Target, a phosphohydrolase from Rhodospirillaceae: MNDYAPPPRPLIGVGAMVWKDGRFLLIRRGHAPRQGSWTLPGGRQELGESVEQAAVREILEETGVAIRVTDLLAVVDLIDGADAEPRFHYTVIDVEAEWLSGEAVAGDDADAVAWADPRHLDDYRLSRAMQRVVALGVEKRRNPRRSGALLSLDALAET

Starting minibinder: DSEEDLEFDREFLEILLELLESPDSKFPVKRAVIERRDDGVTLNLELDSGSPVSIRMRADGGRMVVEFSNEEARRLFLASAEEVIPAMF

Computed backbone of the complex, before any changes:
Amino acid sequence: MNDYAPPPRPLIGVGAMVWKDGRFLLIRRGHAPRQGSWTLPGGRQELGESVEQAAVREILEETGVAIRVTDLLAVVDLIDGADAEPRFHYTVIDVEAEWLSGEAVAGDDADAVAWADPRHLDDYRLSRAMQRVVALGVEKRRNPRRSGALLSLDALAET
Amino acid sequence: DSEEDLEFDREFLEILLELLESPDSKFPVKRAVIERRDDGVTLNLELDSGSPVSIRMRADGGRMVVEFSNEEARRLFLASAEEVIPAMF
């Protein structure tokens, strides 16, 4: 019996580094895996949304704040290694944004929010990947003429 | 630096293993080993069902690439990826 389904398509996740008064927004995971760790807010891009629209929607849903997207920060691809018939492709797109209004409150998917000081991140237990994305965003904040990047894991590992 | 790529790959596989070892896992694991191999990191699993599976992460031209020993490994990964990816990125 043949099942047929549409061919796989890339899935797009969108995250945002949202700045307010020299601090940026983090959410805390309420579920395994990595329950209690912190990450940038974000979620799946939906059909018909631009990346900017997905970021605005997800940050509003997760934290209650309104934002203005200001730049691209990073793009990371995770790809099925099959040569002939890849069965998945995930792309994560992180953007920079500015807080516009609203008080941050944890939504359904997170159990806490925080405005993190980039100089004191040890308590947040960021993943290695997230540490590198955040470091890139901090450097970009210091040098506003630096453009966003298409990143490999090597590029995320700036020292 | 390829060493940083290996650390990201290891972290991804560690998060996947945490999920698989949770009490509610749909893929209970009997044994697991994460090891570095050449330009990548491999999670070798023996599932409670007895099936051996391997999942390898490596970098390729600015991408994270995932490779599977068989279709069971791929199905396990696909069933898990929606939870692992947000935990890392």
């Amino acid at each position: 019996m043949n099942d047929y389904a549409p061919p796989p398509r890339p899935l797009i996740g969108v995250g945002a580094m949202v700045w307010k008064d020299g601090r940026f927004l983090l959410i805390r995971r309420g579920h395994a895996p990595r329950q209690g760790s912190w990450t940038l807010p974000g979620g799946r891009q939906e059909l018909g949304e631009s990346v900017e629209q997905a970021a605005v929607r997800e940050i509003l849903e997760e934290t209650g704040v309104a934002i203005r997207v200001t730049d691209l920060l990073a793009v990371v691809d995770l790809i099925d290694g099959a040569d002939a018939e890849p069965r998945f492709h995930y792309t994560v797109i992180d953007v920079e944004a500015e807080w516009l209004s609203g008080e941050a409150v944890a939504g359904d998917d997170a159990d806490a929010v925080a405005w993190a000081d980039p100089r004191h991140l040890d308590d947040y237990r960021l993943s290695r990947a997230m540490q590198r994305v955040v470091a890139l965003g901090v450097e970009k904040r210091r040098n506003p003429r630096r453009s966003g990047a298409l990143l490999s894991l090597d590029a995320l590992a700036e020292t | 630096d390829s060493e940083e790529d290996l650390e990201f790959d290891r972290e991804f596989l560690e998060i996947l293993l945490e999920l698989l070892e949770s009490p509610d896992s749909k893929f209970p694991v009997k044994r697991a080993v994460i090891e570095r191999r050449d330009d990548g990191v491999t999670l070798n699993l023996e599932l409670d069902s007895g099936s051996p599976v391997s999942i390898r992460m490596r970098a390729d031209g600015g991408r994270m690439v995932v490779e599977f020993s068989n279709e069971e490994a791929r199905r396990l990964f696909l069933a898990s990826a929606e939870e692992v990816i947000p935990a890392m990125f």

All structures and outcomes here come from comparing computer predictions, not from measurement.

## Variant 1

Binder Glu4 forms a salt bridge with target Arg132, Val65 grazes target Ile79 to Gly81, and Leu78 rests on target Phe88. How do Glu4Trp, Val65Ile and Leu78Ala fare against the starting parent?

Result: The variant comes out far behind in the prediction. No reliable binding pose emerges, so the cause is unclear.

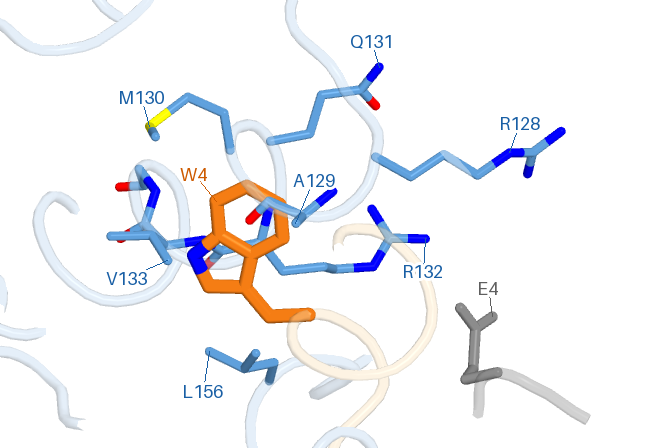
Glu4Trp overlaid on the parent's pose, with the old side chain gray, the new one orange and target residues, including Arg128 and Arg132, blue. Here and below, any dashes link polar atoms that lie close in one sampled model; the text goes by what most predictions agree on, which may be fewer bonds.

## Variant 2

Binder Asp5 touches target Leu153 and hydrogen-bonds to the backbone of target Asp154, despite their like charges. Binder Glu83 skims target Arg29 and Pro33. What follows from Asp5Asn and Glu83Trp?

Result: The prediction puts the pair far behind, with no trustworthy pose to explain why.

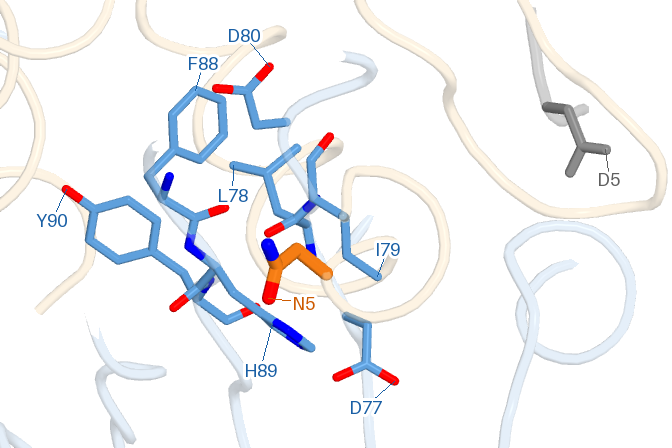
Asp5Asn overlaid on the parent's pose, with target Asp77 to Asp80.

## Variant 3

Binder Glu67, Ala81 and Ala87 respectively brush target Gly81, touch Tyr90, and nestle against Arg29, Pro33 and Arg34. What do Glu67Gln, Ala81Met and Ala87Tyr do?

Result: They come out far behind in the prediction, without a dependable pose. Crowding at the former alanines is one possibility.

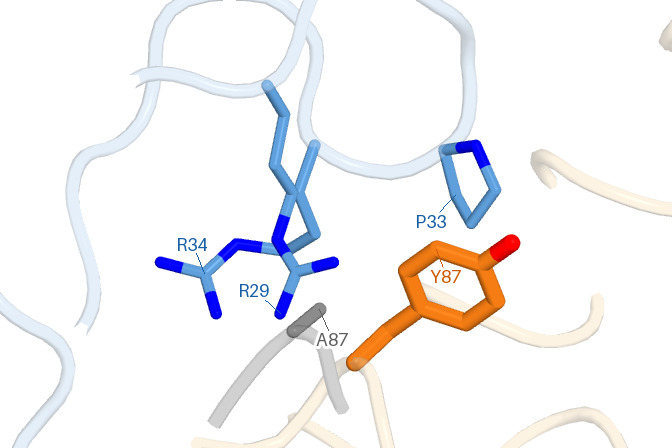
Ala87Tyr with target Arg29, Pro33 and Arg34.

## Variant 4

Binder Asp1 hydrogen-bonds through its backbone to target Asp154, Arg74 pairs with target Asp80 but lies against Arg87, and Pro86 grazes target Arg29 and Thr39. How do Asp1Ser, Arg74Glu and Pro86Ala compare?

Result: This variant comes out ahead in the prediction and becomes the parent. The binder shifts, Glu74 forms a salt bridge with target Arg87, and the other new residues touch little. Turning repulsion into attraction plausibly helps, though no substitution is tested alone.

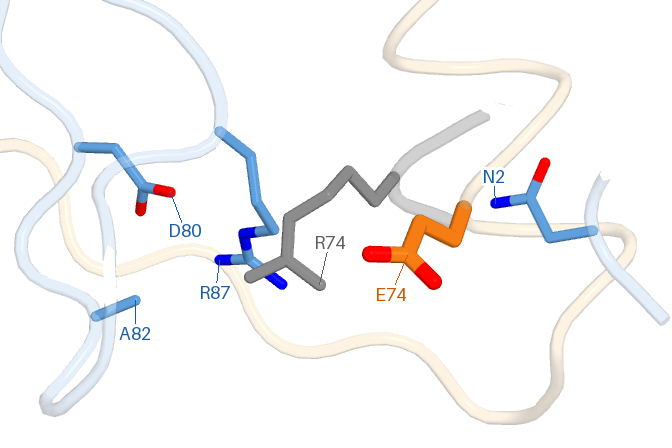
Arg74Glu with target Asp80 and Arg87.

## Variant 5

Binder Glu7 and Glu11 touch target Arg128, with Glu11 also bonding to its backbone. Binder Leu78 meets target Tyr4 and Arg87, and Glu82 pairs with target Arg44. What happens with Glu7Asp, Glu11Tyr, Leu78Ala and Glu82Leu?

Result: In the prediction, they fall far behind. Binder Asp7 and Ala78 disengage, Tyr11 hardly reaches the target, and Leu82 keeps its packing but cannot form the salt bridge. These losses probably add up.

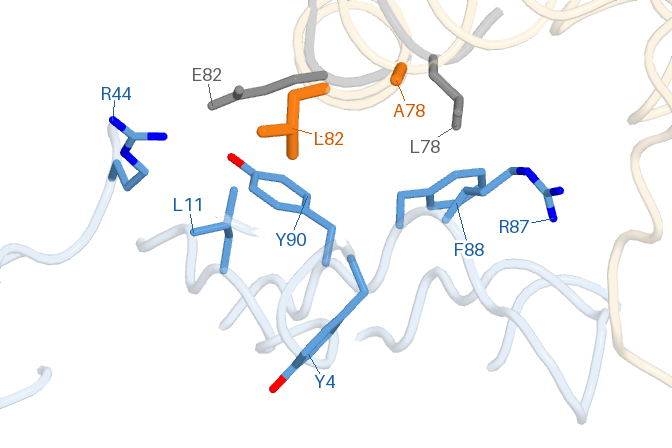
Glu82Leu and Leu78Ala with target Arg44, Arg87 and Tyr90.

## Variant 6

Binder Glu11 and Arg63 bond to the target backbone at Arg128 and Asp80 respectively, while binder Glu71 has no lasting partner. Where do Glu11Ser, Arg63Met and Glu71His land?

Result: They come out about level in the prediction, and the parent stays. Binder Ser11 and His71 make no stable contact, while Met63 retains packing against target Ile79 and Gly81. Both hydrogen bonds seem dispensable in this combination.

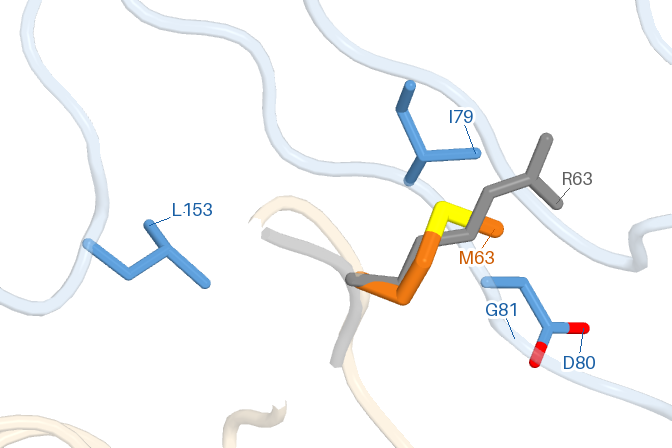
Arg63Met with target Ile79, Asp80 and Gly81.

## Variant 7

Binder Asp5 now only brushes target Ala157, and Gly62, in a loop, skims target Leu153. What comes of Asp5Lys and Gly62Arg?

Result: The pair comes out ahead in the prediction and is carried forward. Binder Arg62 forms a salt bridge with target Asp77, touches Leu150 and Ser152, and bonds to the backbones of Ile79 and Leu151. Binder Lys5 makes only glancing contact, so the arginine's network is the likelier contributor.

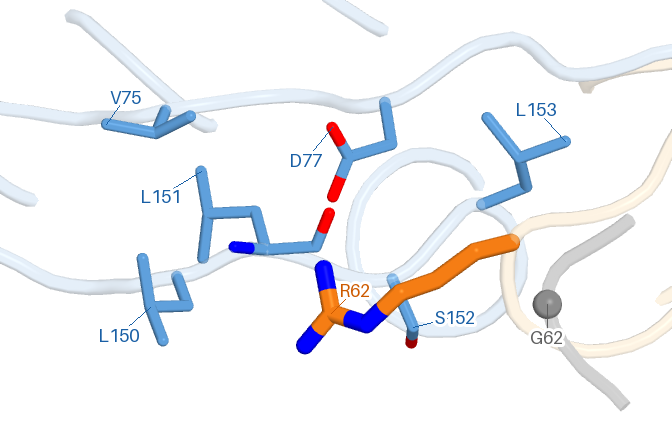
Gly62Arg with target Asp77 and Leu150 to Leu153.

## Variant 8

Binder Lys5 grazes target Asp154 and Ala157, Arg62 pairs with target Asp77, and Ile85 sits against target Leu78 and Tyr90. How do Lys5Ala, Arg62Gly and Ile85Val fare?

Result: The prediction places them behind. Binder Val85 keeps the same partners and Ala5 touches little, while Gly62 loses the arginine's network, again suggesting that it matters.

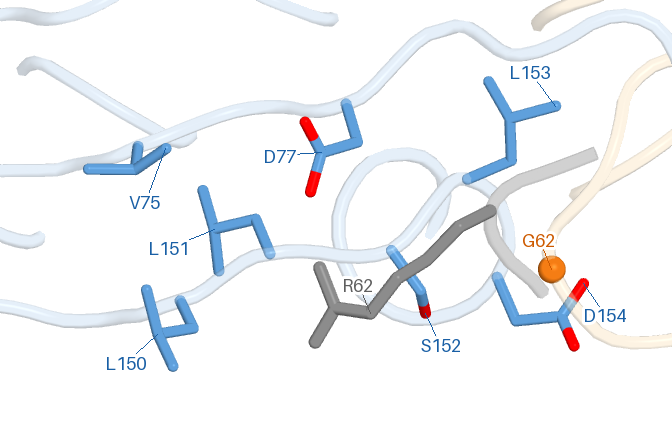
Arg62Gly with target Asp77, Leu153 and Asp154.

## Variant 9

On the binder's first helix, Glu11 contacts target Ser127 and Arg128. On its second, Glu71 remains unengaged. What do Glu11Arg and Glu71Gln bring?

Result: The variant ends far behind in the prediction. Binder Gln71 stays free, while Arg11 approaches target Arg34. Since serine is tolerated at position 11 in variant 6, charge repulsion is a better explanation than the lost hydrogen bond.

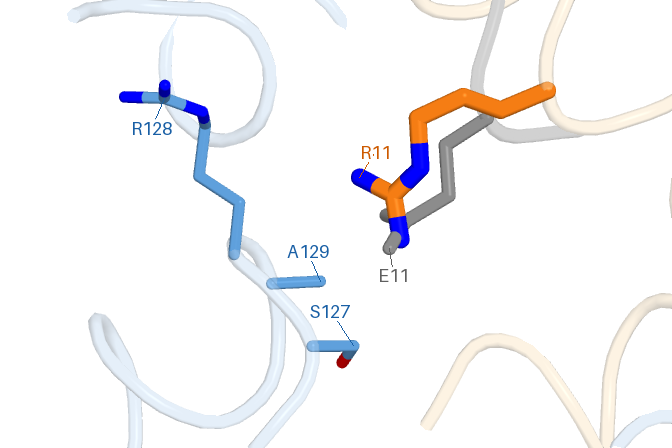
Glu11Arg with target Ser127, Arg128 and Ala129.

## Variant 10

Binder Ala59 touches target Leu153, and binder Val66 and Leu78 meet target Phe88. The binder's terminal Phe89 sits among target Val76, Leu78, Val92, Ala129, Met130 and Leu156. What follows from Ala59Pro, Val66Ile, Leu78Tyr and Phe89Thr?

Result: Together they come out far behind in the prediction. Binder Pro59 disengages, Ile66 and Tyr78 reach target Asp80, and Thr89 retains only target Val92. Vacating that hydrophobic pocket is a likely cost.

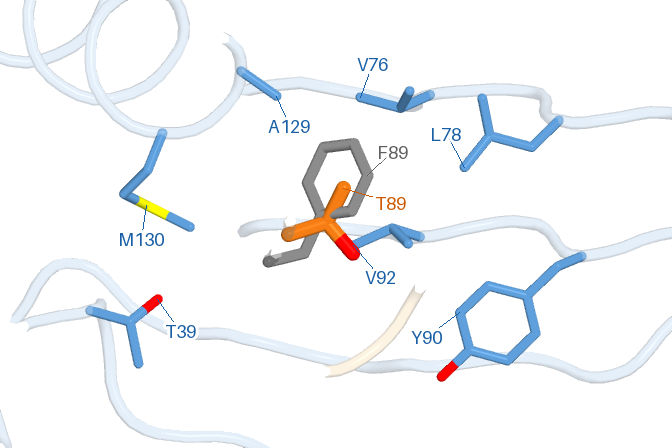
Phe89Thr with target Val76, Leu78 and Val92.

## Variant 11

Binder Gly61 shares a backbone hydrogen bond with target Leu153, as Met64 does with target Ile79 and Gly81. Binder Glu74 pairs with target Arg87, and Ala87 touches target Pro33 and Arg34. How do Gly61Lys, Met64Thr, Glu74Thr and Ala87Tyr compare?

Result: The prediction leaves them far behind. Binder Tyr87 gains many contacts, but the pose moves and those links to target Leu153, Ile79 and Arg87 break. The added contacts apparently cannot compensate.

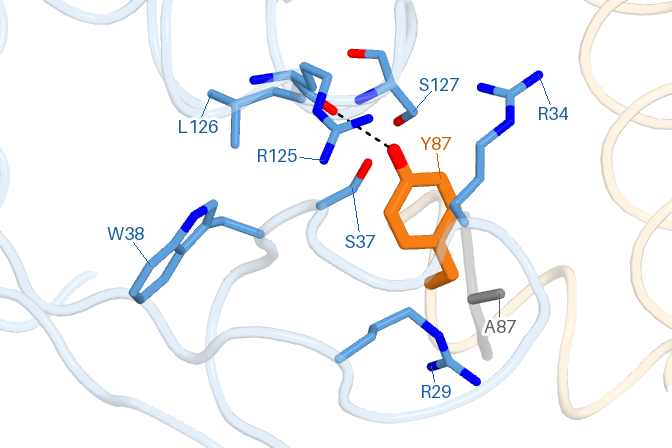
Ala87Tyr with target Arg29, Arg34 and Ser127.

## Variant 12

Binder Phe8 lies against target Leu78, Leu153 and Leu156, Glu18 against target Pro33, and Ile85 against target Leu78 and Tyr90. Binder Arg62 pairs with target Asp77. What happens with Phe8His, Glu18Thr, Arg62Ala and Ile85Leu?

Result: This set finishes far behind in the prediction. Binder Leu85 keeps its partners, but His8 trades two leucines for other neighbors, Thr18 leaves target Pro33, and Ala62 retains only a backbone bond. Lost hydrophobic packing and charge pairing may both count.

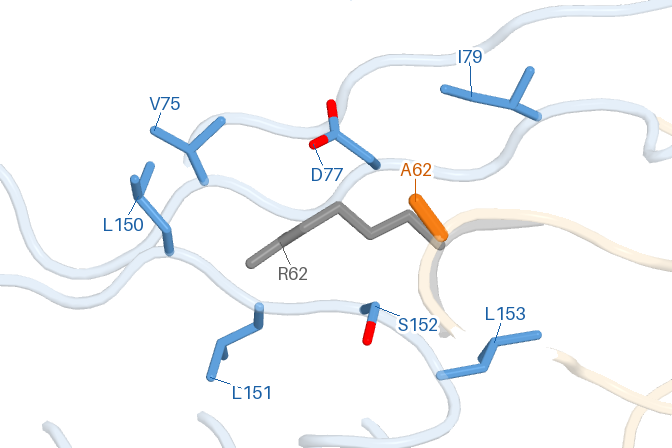
Arg62Ala with target Asp77, Ile79 and Ser152.

## Variant 13

Binder Glu71 has no regular contact, while Glu82 pairs with target Arg44 and touches target Leu11 and Tyr90. Where do Glu71Gln and Glu82Pro land?

Result: They come out behind in the prediction. Binder Gln71 stays free, and Pro82 keeps only packing against target Tyr90. Proline removes the salt bridge and, lacking a backbone NH, may also strain the helix.

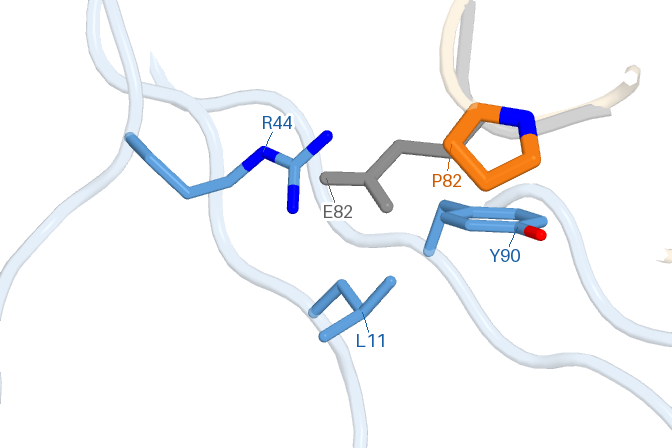
Glu82Pro with target Leu11, Arg44 and Tyr90.

## Variant 14

Binder Glu4 skims the target's C-terminal tail, Glu18 meets target Pro33 and Arg34, Met64 rests on target Leu78 and Phe88, and Ala81 scarcely reaches target Tyr90. What do Glu4Asp, Glu18Asp, Met64Leu and Ala81Leu do?

Result: The prediction puts them ahead, and all four enter the parent. Binder Asp18 and Leu64 preserve their contacts, Asp4 forms a salt bridge with target Arg128, and Leu81 settles against target Phe88 and Tyr90. The new charge pair and fuller aromatic packing could each contribute.

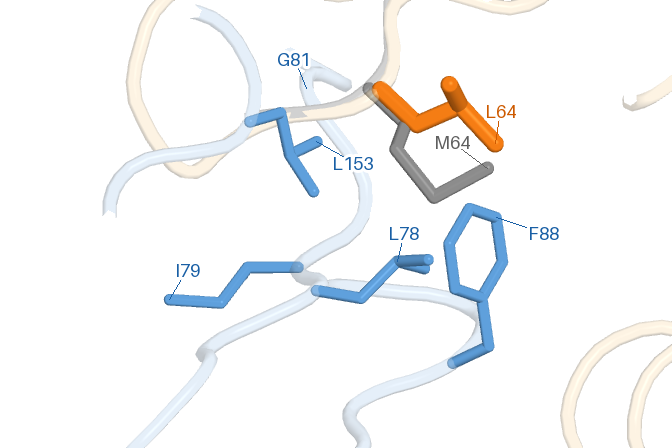
Met64Leu with target Leu78, Ile79 and Phe88.

## Variant 15

Binder Glu11 bonds to the backbone of target Arg128, Glu74 pairs with target Arg87, and Ala87 fits against target Arg29, Pro33 and Arg34. How do Glu11Met, Glu74Val and Ala87Leu fare?

Result: They drop far behind in the prediction, with no credible pose. Removing acids and adding bulk beside target arginines may be responsible.

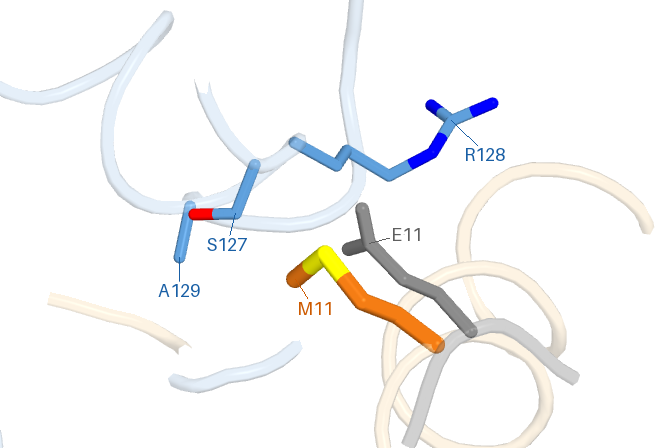
Glu11Met overlaid on the parent's pose, with target Ser127 to Ala129.

## Variant 16

Binder Phe8 touches target Leu153, Leu156 and Ala157, Glu11 bonds to target Arg128, Arg62 pairs with target Asp77, and Leu64 covers target Leu78 and Phe88. What comes of Phe8Trp, Glu11Ile, Arg62Ile and Leu64Tyr?

Result: The variant comes out far behind in the prediction. Binder Trp8 gains contacts, but Ile11 loses its hydrogen bond, Ile62 keeps only target Ser152, and Tyr64 leaves target Phe88. Binder Asp4 also loses its salt bridge. Extra bulk seems a poor exchange for these polar links.

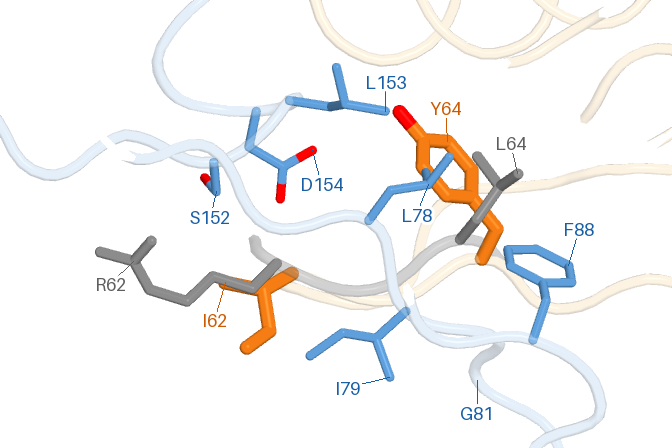
Leu64Tyr and Arg62Ile with target Leu78, Phe88 and Ser152.

## What the predictions favor

The best design is variant 14, far ahead of the start in the prediction and with a confidently modelled interface. It carries Asp1Ser, Glu4Asp, Asp5Lys, Glu18Asp, Gly62Arg, Met64Leu, Arg74Glu, Ala81Leu and Pro86Ala.

Final sequence: SSEDKLEFDREFLEILLDLLESPDSKFPVKRAVIERRDDGVTLNLELDSGSPVSIRMRADGRRLVVEFSNEEAERLFLASLEEVIAAMF

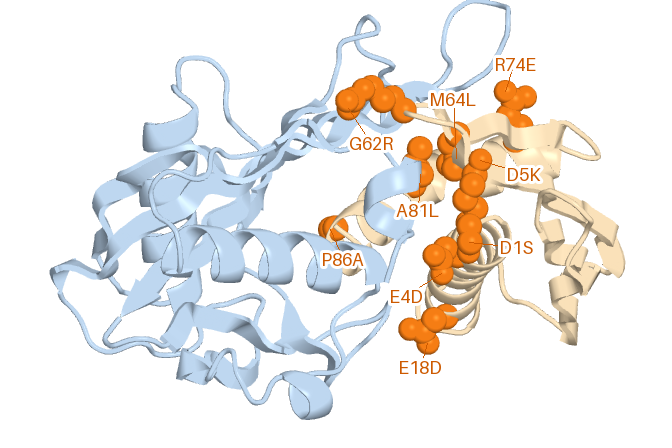
The final complex, with the target pale blue, the binder pale orange and side chains that differ from the start as orange spheres.

Because substitutions come in groups, preferences at single positions are inferences. The predictions favor a hydrophobic center: binder Phe89 in the pocket around target Val76 and Val92, Phe8 on target Leu153 and Leu156, and aliphatic binder residues at 64, 81 and 85 covering target Leu78, Phe88 and Tyr90. Alongside, the binder backbone at 62 and 64 pairs with target Ile79 and Gly81.

Around that center they favor complementary charges. Acids at binder 4, 74 and 82 face target Arg128, Arg87 and Arg44, while binder Arg62 and Lys5 face target Asp77 and Asp154.

They disfavor combinations that shrink binder Phe89, remove Arg62 or Glu82, put a positive or bulky hydrophobic side chain at 11, or enlarge Ala87, even when new contacts appear.